# Stepwise mutation of a nanobody against an Acidimicrobiaceae single-stranded DNA-binding protein

The target is a single-stranded DNA-binding protein from Acidimicrobiaceae.

Target sequence: MRSNTTTTMTAAMAASRQSRGESVNQVTLIGRLISSPDLRETPSGKHVTTVRIAVQAGYHSGFFDVVLWGQAAEFATRYLTKGRLVYVAGRLNSRQWHATDASTRRTVEIVANRLQALSRKSAPAAPAA

Starting nanobody, numbered sequentially: QVQLVESGGGLVQAGGTLKLSCAASGSTPSIYIMAWYRQAPGKQRELVASIYRRGGADYADSVKGRFTISKDNAENTLYLRMNSLKPEDTAVYYCKAIQLRKDGVDKYWGQGTQVTVSS

A model of the two together, with the target as the first chain:
Amino acid sequence: MRSNTTTTMTAAMAASRQSRGESVNQVTLIGRLISSPDLRETPSGKHVTTVRIAVQAGYHSGFFDVVLWGQAAEFATRYLTKGRLVYVAGRLNSRQWHATDASTRRTVEIVANRLQALSRKSAPAAPAA
Amino acid sequence: QVQLVESGGGLVQAGGTLKLSCAASGSTPSIYIMAWYRQAPGKQRELVASIYRRGGADYADSVKGRFTISKDNAENTLYLRMNSLKPEDTAVYYCKAIQLRKDGVDKYWGQGTQVTVSS
């Protein structure tokens, strides 16, 4: 393992000192749904669906879970099916939750603020973010 | 447009079992979510369990492992099998359905069925 203690510490200190203000958390992807959406409702009555998209990354595909809320969830459930090409804009969300066996689990998901179907000209317009 | 009628409630001793039914009638093909809620006296209505169009289910923590939600699509009937009942499960149980139509979202509630668990 090569030593980079001095350089790494200096860069980390400079970044920490100068970037203590705002964060940036933005994700934009185009990919294909690998499953049809299934609408869910939270205990508080909010509509949600999670879809998984395949995104081509060089030779390999990446798979990402995308969470849609409200009208976006309803739109996706009404109009989208497995195989549709979609544009997604949103943010990463790191979630922590407790499984039935009392274990703590962590997942990373994309929370979309914009979803747009790209595979058909006559498809309904995606809900605005 | 959708009518929901619950049945199967009653008085049962702690540790007992009940099976609730909710018959759905009317324009049912666009129902995407069905759920059971309950309301104990003096408390807010709370979600007990949900079942989704593609067969997944979610449960409140207080009933996991004891209650099972299921649906018979041929009969348009939602079920809740309640095992190991406790006095704190005493409540009016309501069926809920979410219909996702091309032009809107409709929510339907049944009238409720009383479940009473004696200690």

All structures and binding effects are computed rather than measured, and may be mistaken.

## 1. p.Arg53Ser and p.Arg101Lys

In the starting binder, Arg53 of CDR2 grazes target Asp38, and Arg101 of CDR3 hydrogen-bonds through its backbone to target Arg78. The double mutant underperforms in silico, so the starting design remains the current lead.

Ser53 hydrogen-bonds to Asp38, and binder Tyr52 gains a bond to the backbone of target Glu41, but Lys101 only brushes Arg78. The loss in CDR3 may outweigh the gains in CDR2.

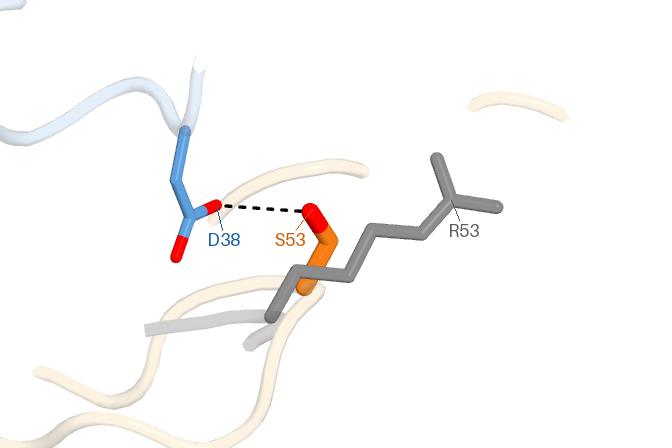
The p.Arg53Ser site with target Asp38, showing the old side chain in gray, the new one in orange and the target in blue. Each close-up shows one of several predicted models, with close polar atoms joined by dashes; the text goes by what most predictions agree on, which may be fewer bonds.

## 2. p.Tyr32His and p.Asp106Val

Tyr32 of CDR1 rests against Thr77 in a target helix, while Asp106 of CDR3 has no lasting target contact. This variant outperforms the current lead in silico, and both mutations are kept.

His32 still rests on Thr77, and Val106 finds no partner, so the contacts do not explain the gain. The smaller ring or the removal of a negative charge could contribute.

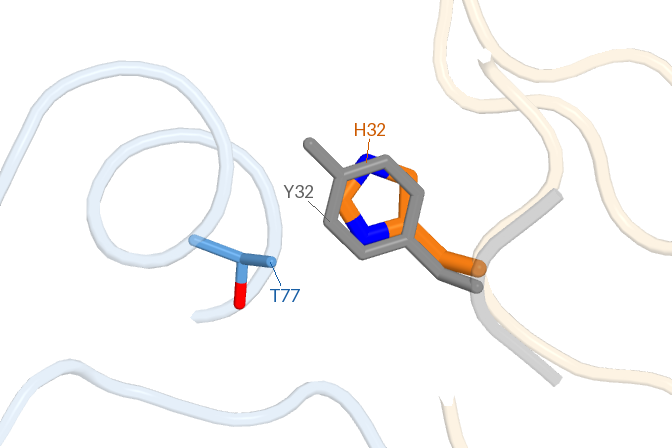
The p.Tyr32His site with target Thr77.

## 3. p.Ser30Asn, p.Arg54Gln and p.Lys102Arg

Arg54 of CDR2 lies against target Asp38, bonds to it through its own backbone, and hydrogen-bonds to the backbone of target Pro37. Ser30 of CDR1 has no stable target contact, and Lys102 of CDR3 skims target Arg78 and Tyr79. In silico, the triple mutant outperforms the current lead and replaces it.

Gln54 retains the arginine's contacts and adds a hydrogen bond to the backbone of target Ser36, while Asn30 and Arg102 behave like their predecessors. An amide, which both donates and accepts hydrogen bonds, plausibly suits this target loop, although its contribution is not isolated.

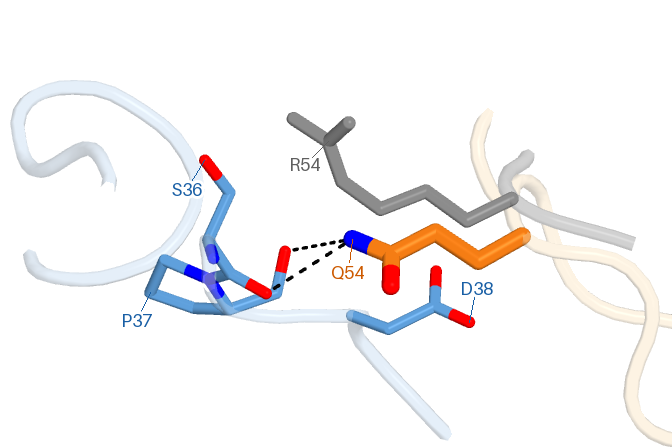
The p.Arg54Gln site with target Ser36, Pro37 and Asp38.

## 4. p.Tyr52Leu, p.Gly56Asp and p.Arg101Asp

In CDR2, Tyr52 leans on Arg40 in a target strand, and Gly56 lightly touches the same residue. Binder Arg101 makes its backbone bond to target Arg78. The combination greatly underperforms in silico and is dropped.

No reliable binding geometry emerges. Both aspartates are introduced near target arginines, which suggests that opposite charge alone is insufficient here.

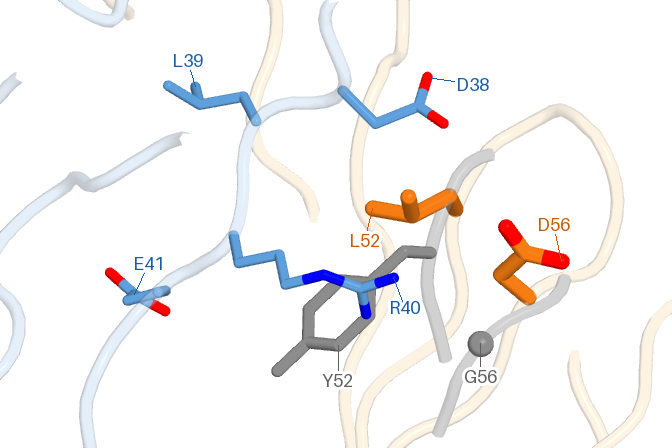
The p.Tyr52Leu and p.Gly56Asp sites with target Asp38 to Glu41.

## 5. p.Tyr52Phe and p.Arg101Glu

This step removes the hydroxyl from binder Tyr52, beside target Arg40, and reverses the charge of binder Arg101, whose backbone bonds to target Arg78. It underperforms the current lead by a wide margin in silico.

Both contacts survive, and binder Arg102 adds a backbone hydrogen bond to target Tyr79, leaving the decline unexplained by contacts. The missing hydroxyl or the altered loop charge may be responsible.

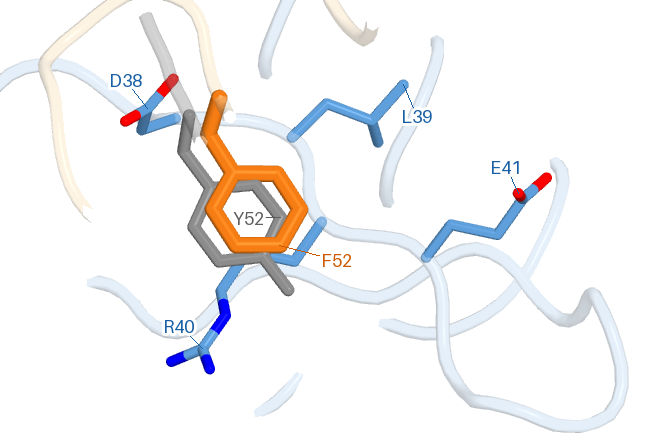
The p.Tyr52Phe site with target Asp38 to Glu41.

## 6. p.Gly55Leu and p.Ile98Val

Gly55 of CDR2 just reaches target Asp38, and Ile98 of CDR3 sits against target Glu41. In silico, the pair strongly underperforms the current lead.

Leu55 contacts target Asp38 and Arg40 and bonds to Asp38 through its backbone. However, binder Gln54 loses its bond to target Ser36, and Val98 only grazes target Glu41 and His47. Replacing a flexible glycine may distort CDR2, though the shorter side chain at 98 could also matter.

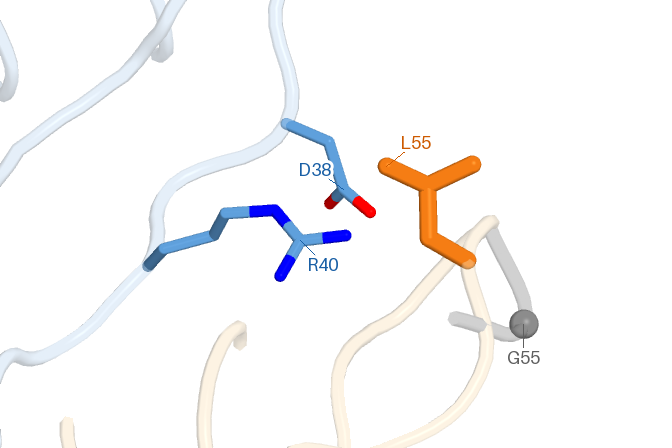
The p.Gly55Leu site with target Asp38 and Arg40.

## 7. p.Tyr52Phe and p.Arg53Gln

In the current lead, Tyr52 contacts target Arg40, and the backbone of Arg53 hydrogen-bonds to target Asp38. Mutating both gives a design that greatly underperforms in silico.

Its placement on the target is uncertain. Phe52 recurs from step 5, hinting that the hydroxyl matters, but losing a positive charge near Asp38 is another possible cause.

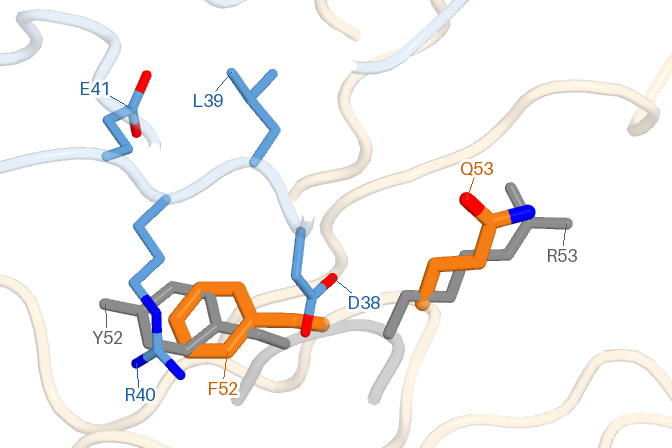
The p.Tyr52Phe and p.Arg53Gln sites with target Asp38 to Glu41.

## 8. p.Ile33Met and p.Tyr52Glu

Ile33 of CDR1 lies across target Leu39, Arg40 and Glu41, and binder Tyr52 also meets Arg40. The variant underperforms heavily in silico, and the current lead stands.

The complex cannot be modelled with confidence. Flexible methionine may fit less snugly than branched isoleucine, or Glu52 may be repelled by target Asp38.

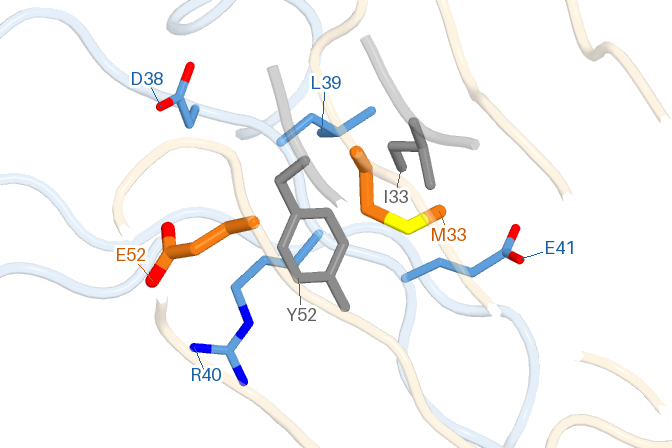
The p.Ile33Met and p.Tyr52Glu sites with target Asp38 to Glu41.

## 9. p.Tyr52Ser and p.Arg101Leu

Binder Tyr52, against target Arg40, and binder Arg101, bonded to target Arg78, change together again. The result roughly matches the current lead in silico and is not carried forward.

Ser52 hydrogen-bonds to target Asp38, perhaps offsetting the loss of the ring and of binder Ile98's contact with target Glu41. Leu101 preserves the bond to Arg78, which uses the binder's backbone and need not depend on arginine.

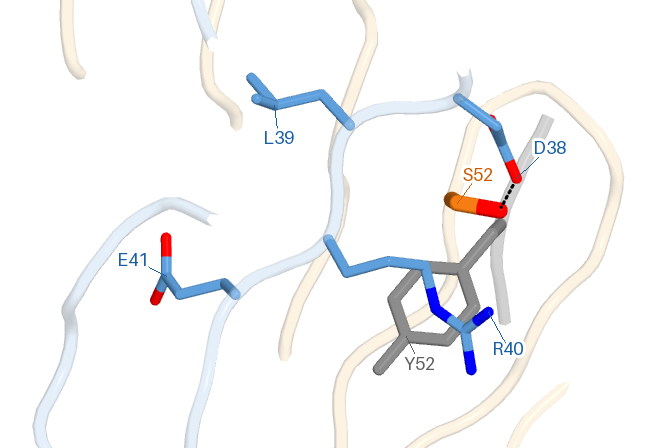
The p.Tyr52Ser site with target Asp38 to Glu41.

## 10. p.Arg53Tyr, p.Gly55Arg and p.Arg102Tyr

Binder Arg53 makes a backbone bond to target Asp38, which binder Gly55 brushes, while binder Arg102 skims target Arg78 and Tyr79. In silico, this design underperforms the current lead by a large margin.

Tyr53 keeps the bond and reaches target Ala128 and Ala129. Tyr102 adds only a glancing contact with target Pro124, and Arg55 has no steady partner. As in step 6, losing Gly55 may strain the loop, but the tyrosines cannot be excluded as causes.

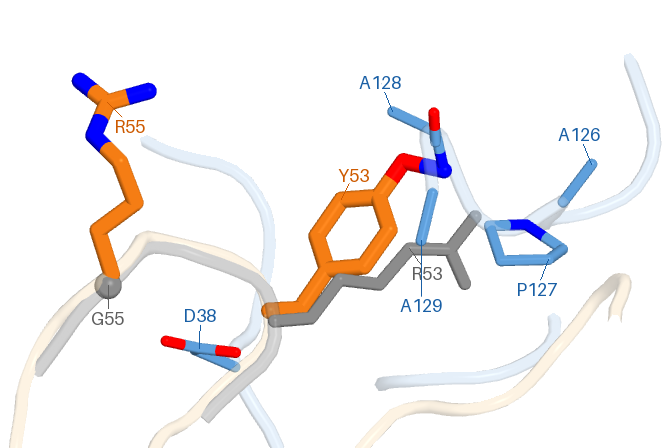
The p.Arg53Tyr and p.Gly55Arg sites with target Asp38 and Ala126 to Ala129.

## 11. p.Tyr52Ser and p.Gly56Ser

Both CDR2 residues meet target Arg40, Tyr52 closely and Gly56 marginally. The double mutant outperforms in silico and becomes the current lead.

Ser52 hydrogen-bonds to target Asp38, and Ser56 lightly touches Asp38 and Arg40. Binder Ser50 gains a bond to the backbone of target Glu41, while binder Ile98 loses its contact with that residue. Small polar side chains may let CDR2 settle along the target strand. Because Ser52 brings no net gain in step 9, Ser56 or the retained Arg101 probably matters too.

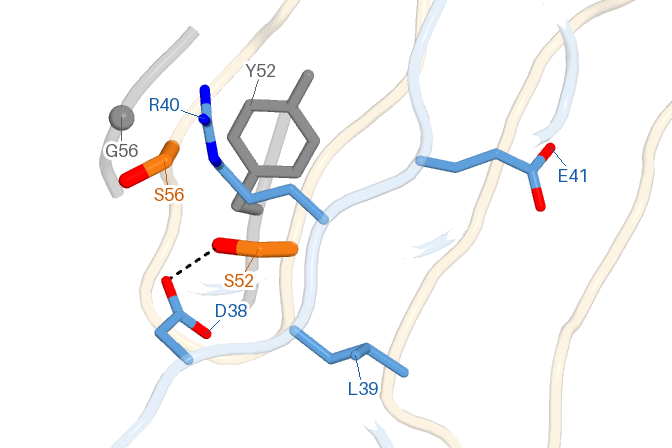
The p.Tyr52Ser and p.Gly56Ser sites with target Asp38 to Glu41.

## 12. p.Ile33Val and p.Gly104Ile

Binder Ile33 spans target Leu39 to Glu41, and Gly104 of CDR3 grazes target Arg78. The pair performs on a par with the current lead in silico and is not adopted.

Val33 keeps Leu39 and Arg40 but loses Glu41. In CDR3, Ile104 forms a backbone bond to Arg78, Leu100 gains contact with it, and the Arg102 backbone bonds to target Arg78 and Tyr79. These additions may balance the reduced packing in CDR1.

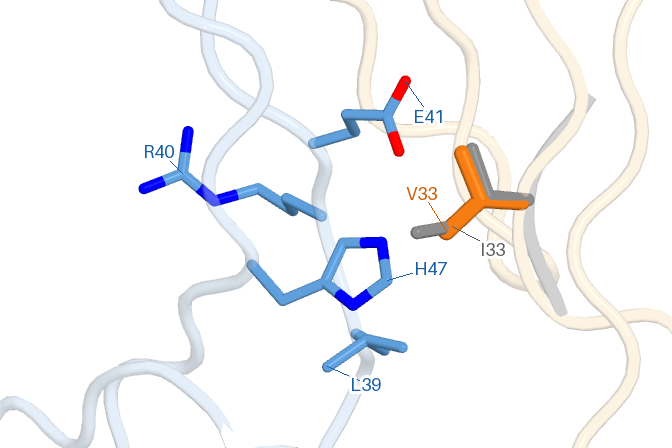
The p.Ile33Val site with target Leu39, Arg40, Glu41 and His47.

## 13. p.Ser50Asp, p.Ser52Trp and p.Leu100Thr

Binder Ser50 and Ser52 hydrogen-bond to the target's Glu41 backbone and Asp38, respectively. Leu100 of CDR3 nestles against target Leu39, Glu74 and Thr77. The triple mutant severely underperforms the current lead in silico.

No dependable complex is predicted. Aspartate lacks serine's hydroxyl donor, tryptophan may crowd the strand, and threonine offers less nonpolar surface, so any of the three could contribute.

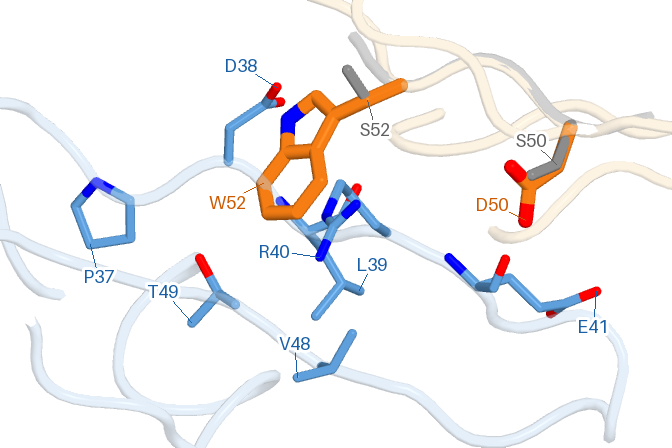
The p.Ser52Trp and p.Ser50Asp sites, overlaid on the earlier design's pose, with target Pro37 to Glu41, Val48 and Thr49.

## 14. p.Ser52Arg, p.Leu100Ala and p.Arg102Lys

In the binder, Ser52 bonds to target Asp38, Leu100 contacts target Leu39, Glu74 and Thr77, and Arg102 rests on target Pro127. In silico, the variant greatly underperforms and is discarded.

Its binding mode is unresolved. Alanine probably leaves a gap where leucine sits, and Arg52 may be too long to exploit the nearby Asp38.

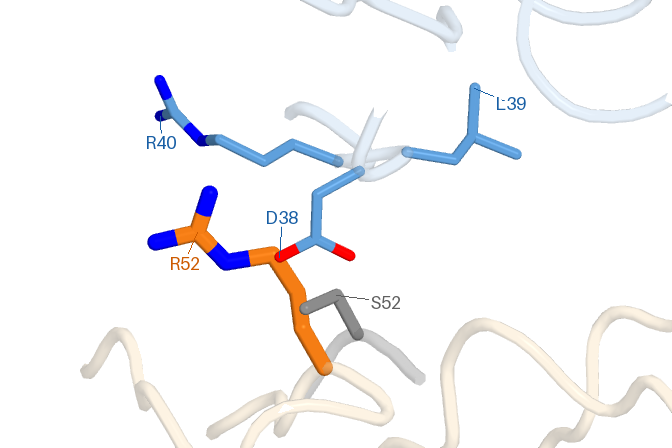
The p.Ser52Arg site with target Asp38, Leu39 and Arg40.

## 15. p.Ser52Val and p.Tyr59Glu

Within CDR2, Ser52 hydrogen-bonds to target Asp38, and Tyr59 brushes target Pro43. Against the current lead, this pair strongly underperforms in silico.

Val52 touches target Asp38 and Arg40 without the hydrogen bond, and Glu59 makes no stable contact. At target Glu41, binder Ile98 regains contact and binder Lys107 forms a salt bridge, but binder Ser50 loses its bond. The lost CDR2 hydrogen bonds may outweigh these gains, although Glu59 could carry its own cost.

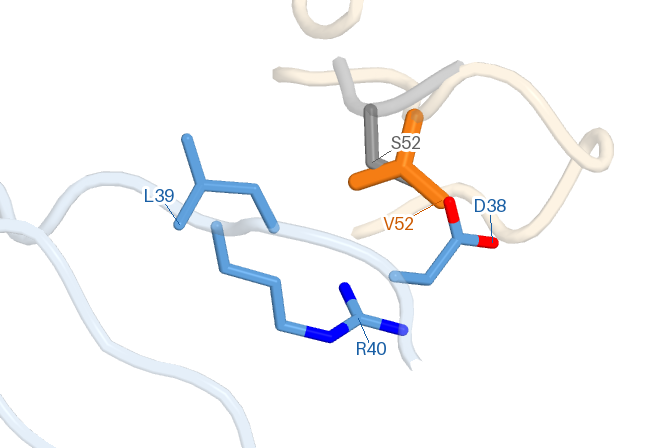
The p.Ser52Val site with target Asp38, Leu39 and Arg40.

## Final design and target preferences

The best design comes from step 11 and carries p.Ser30Asn, p.Tyr32His, p.Tyr52Ser, p.Arg54Gln, p.Gly56Ser, p.Lys102Arg and p.Asp106Val. It far outperforms the starting nanobody in silico, with a confidently predicted interface.

Final sequence: QVQLVESGGGLVQAGGTLKLSCAASGSTPNIHIMAWYRQAPGKQRELVASISRQGSADYADSVKGRFTISKDNAENTLYLRMNSLKPEDTAVYYCKAIQLRRDGVVKYWGQGTQVTVSS

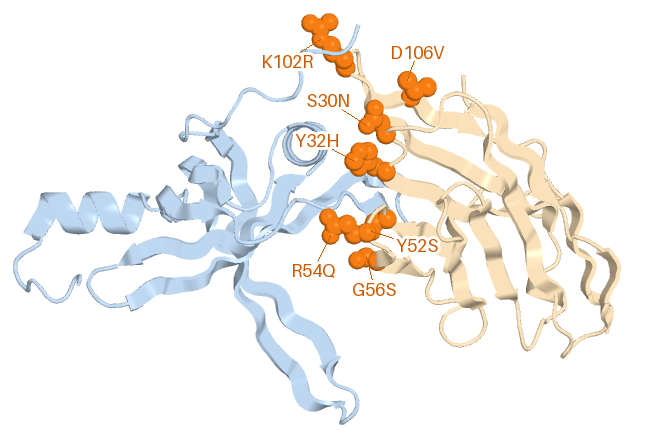
The final complex, with the target in pale blue, the binder in pale orange and side chains that differ from the start as orange spheres.

Along target Ser36 to Glu41, the predictions favor a polar CDR2, with small hydroxyl side chains at binder positions 50, 52 and 56 and glutamine at 54. Complementary partners surround this patch: binder Asp58 forms a salt bridge with target Arg40, while target Glu41 takes a salt bridge from binder Lys96 and a hydrogen bond from framework Tyr37.

The modelled packing relies mostly on aliphatic binder residues. Ile33 covers target Leu39 to Glu41, Leu47 meets target Pro43, and Ile98 meets target His47. Binder Leu100, Val105 and His32 cover the target helix around Glu74 and Thr77, with the Arg101 backbone bonded to target Arg78.

The predictions disfavor designs that put bulk at binder position 55, shrink Leu100, place an acid at 101, or carry Leu, Phe, Glu, Trp, Arg or Val at 52. Each of these is tested only alongside other mutations, so the individual preferences remain inferences.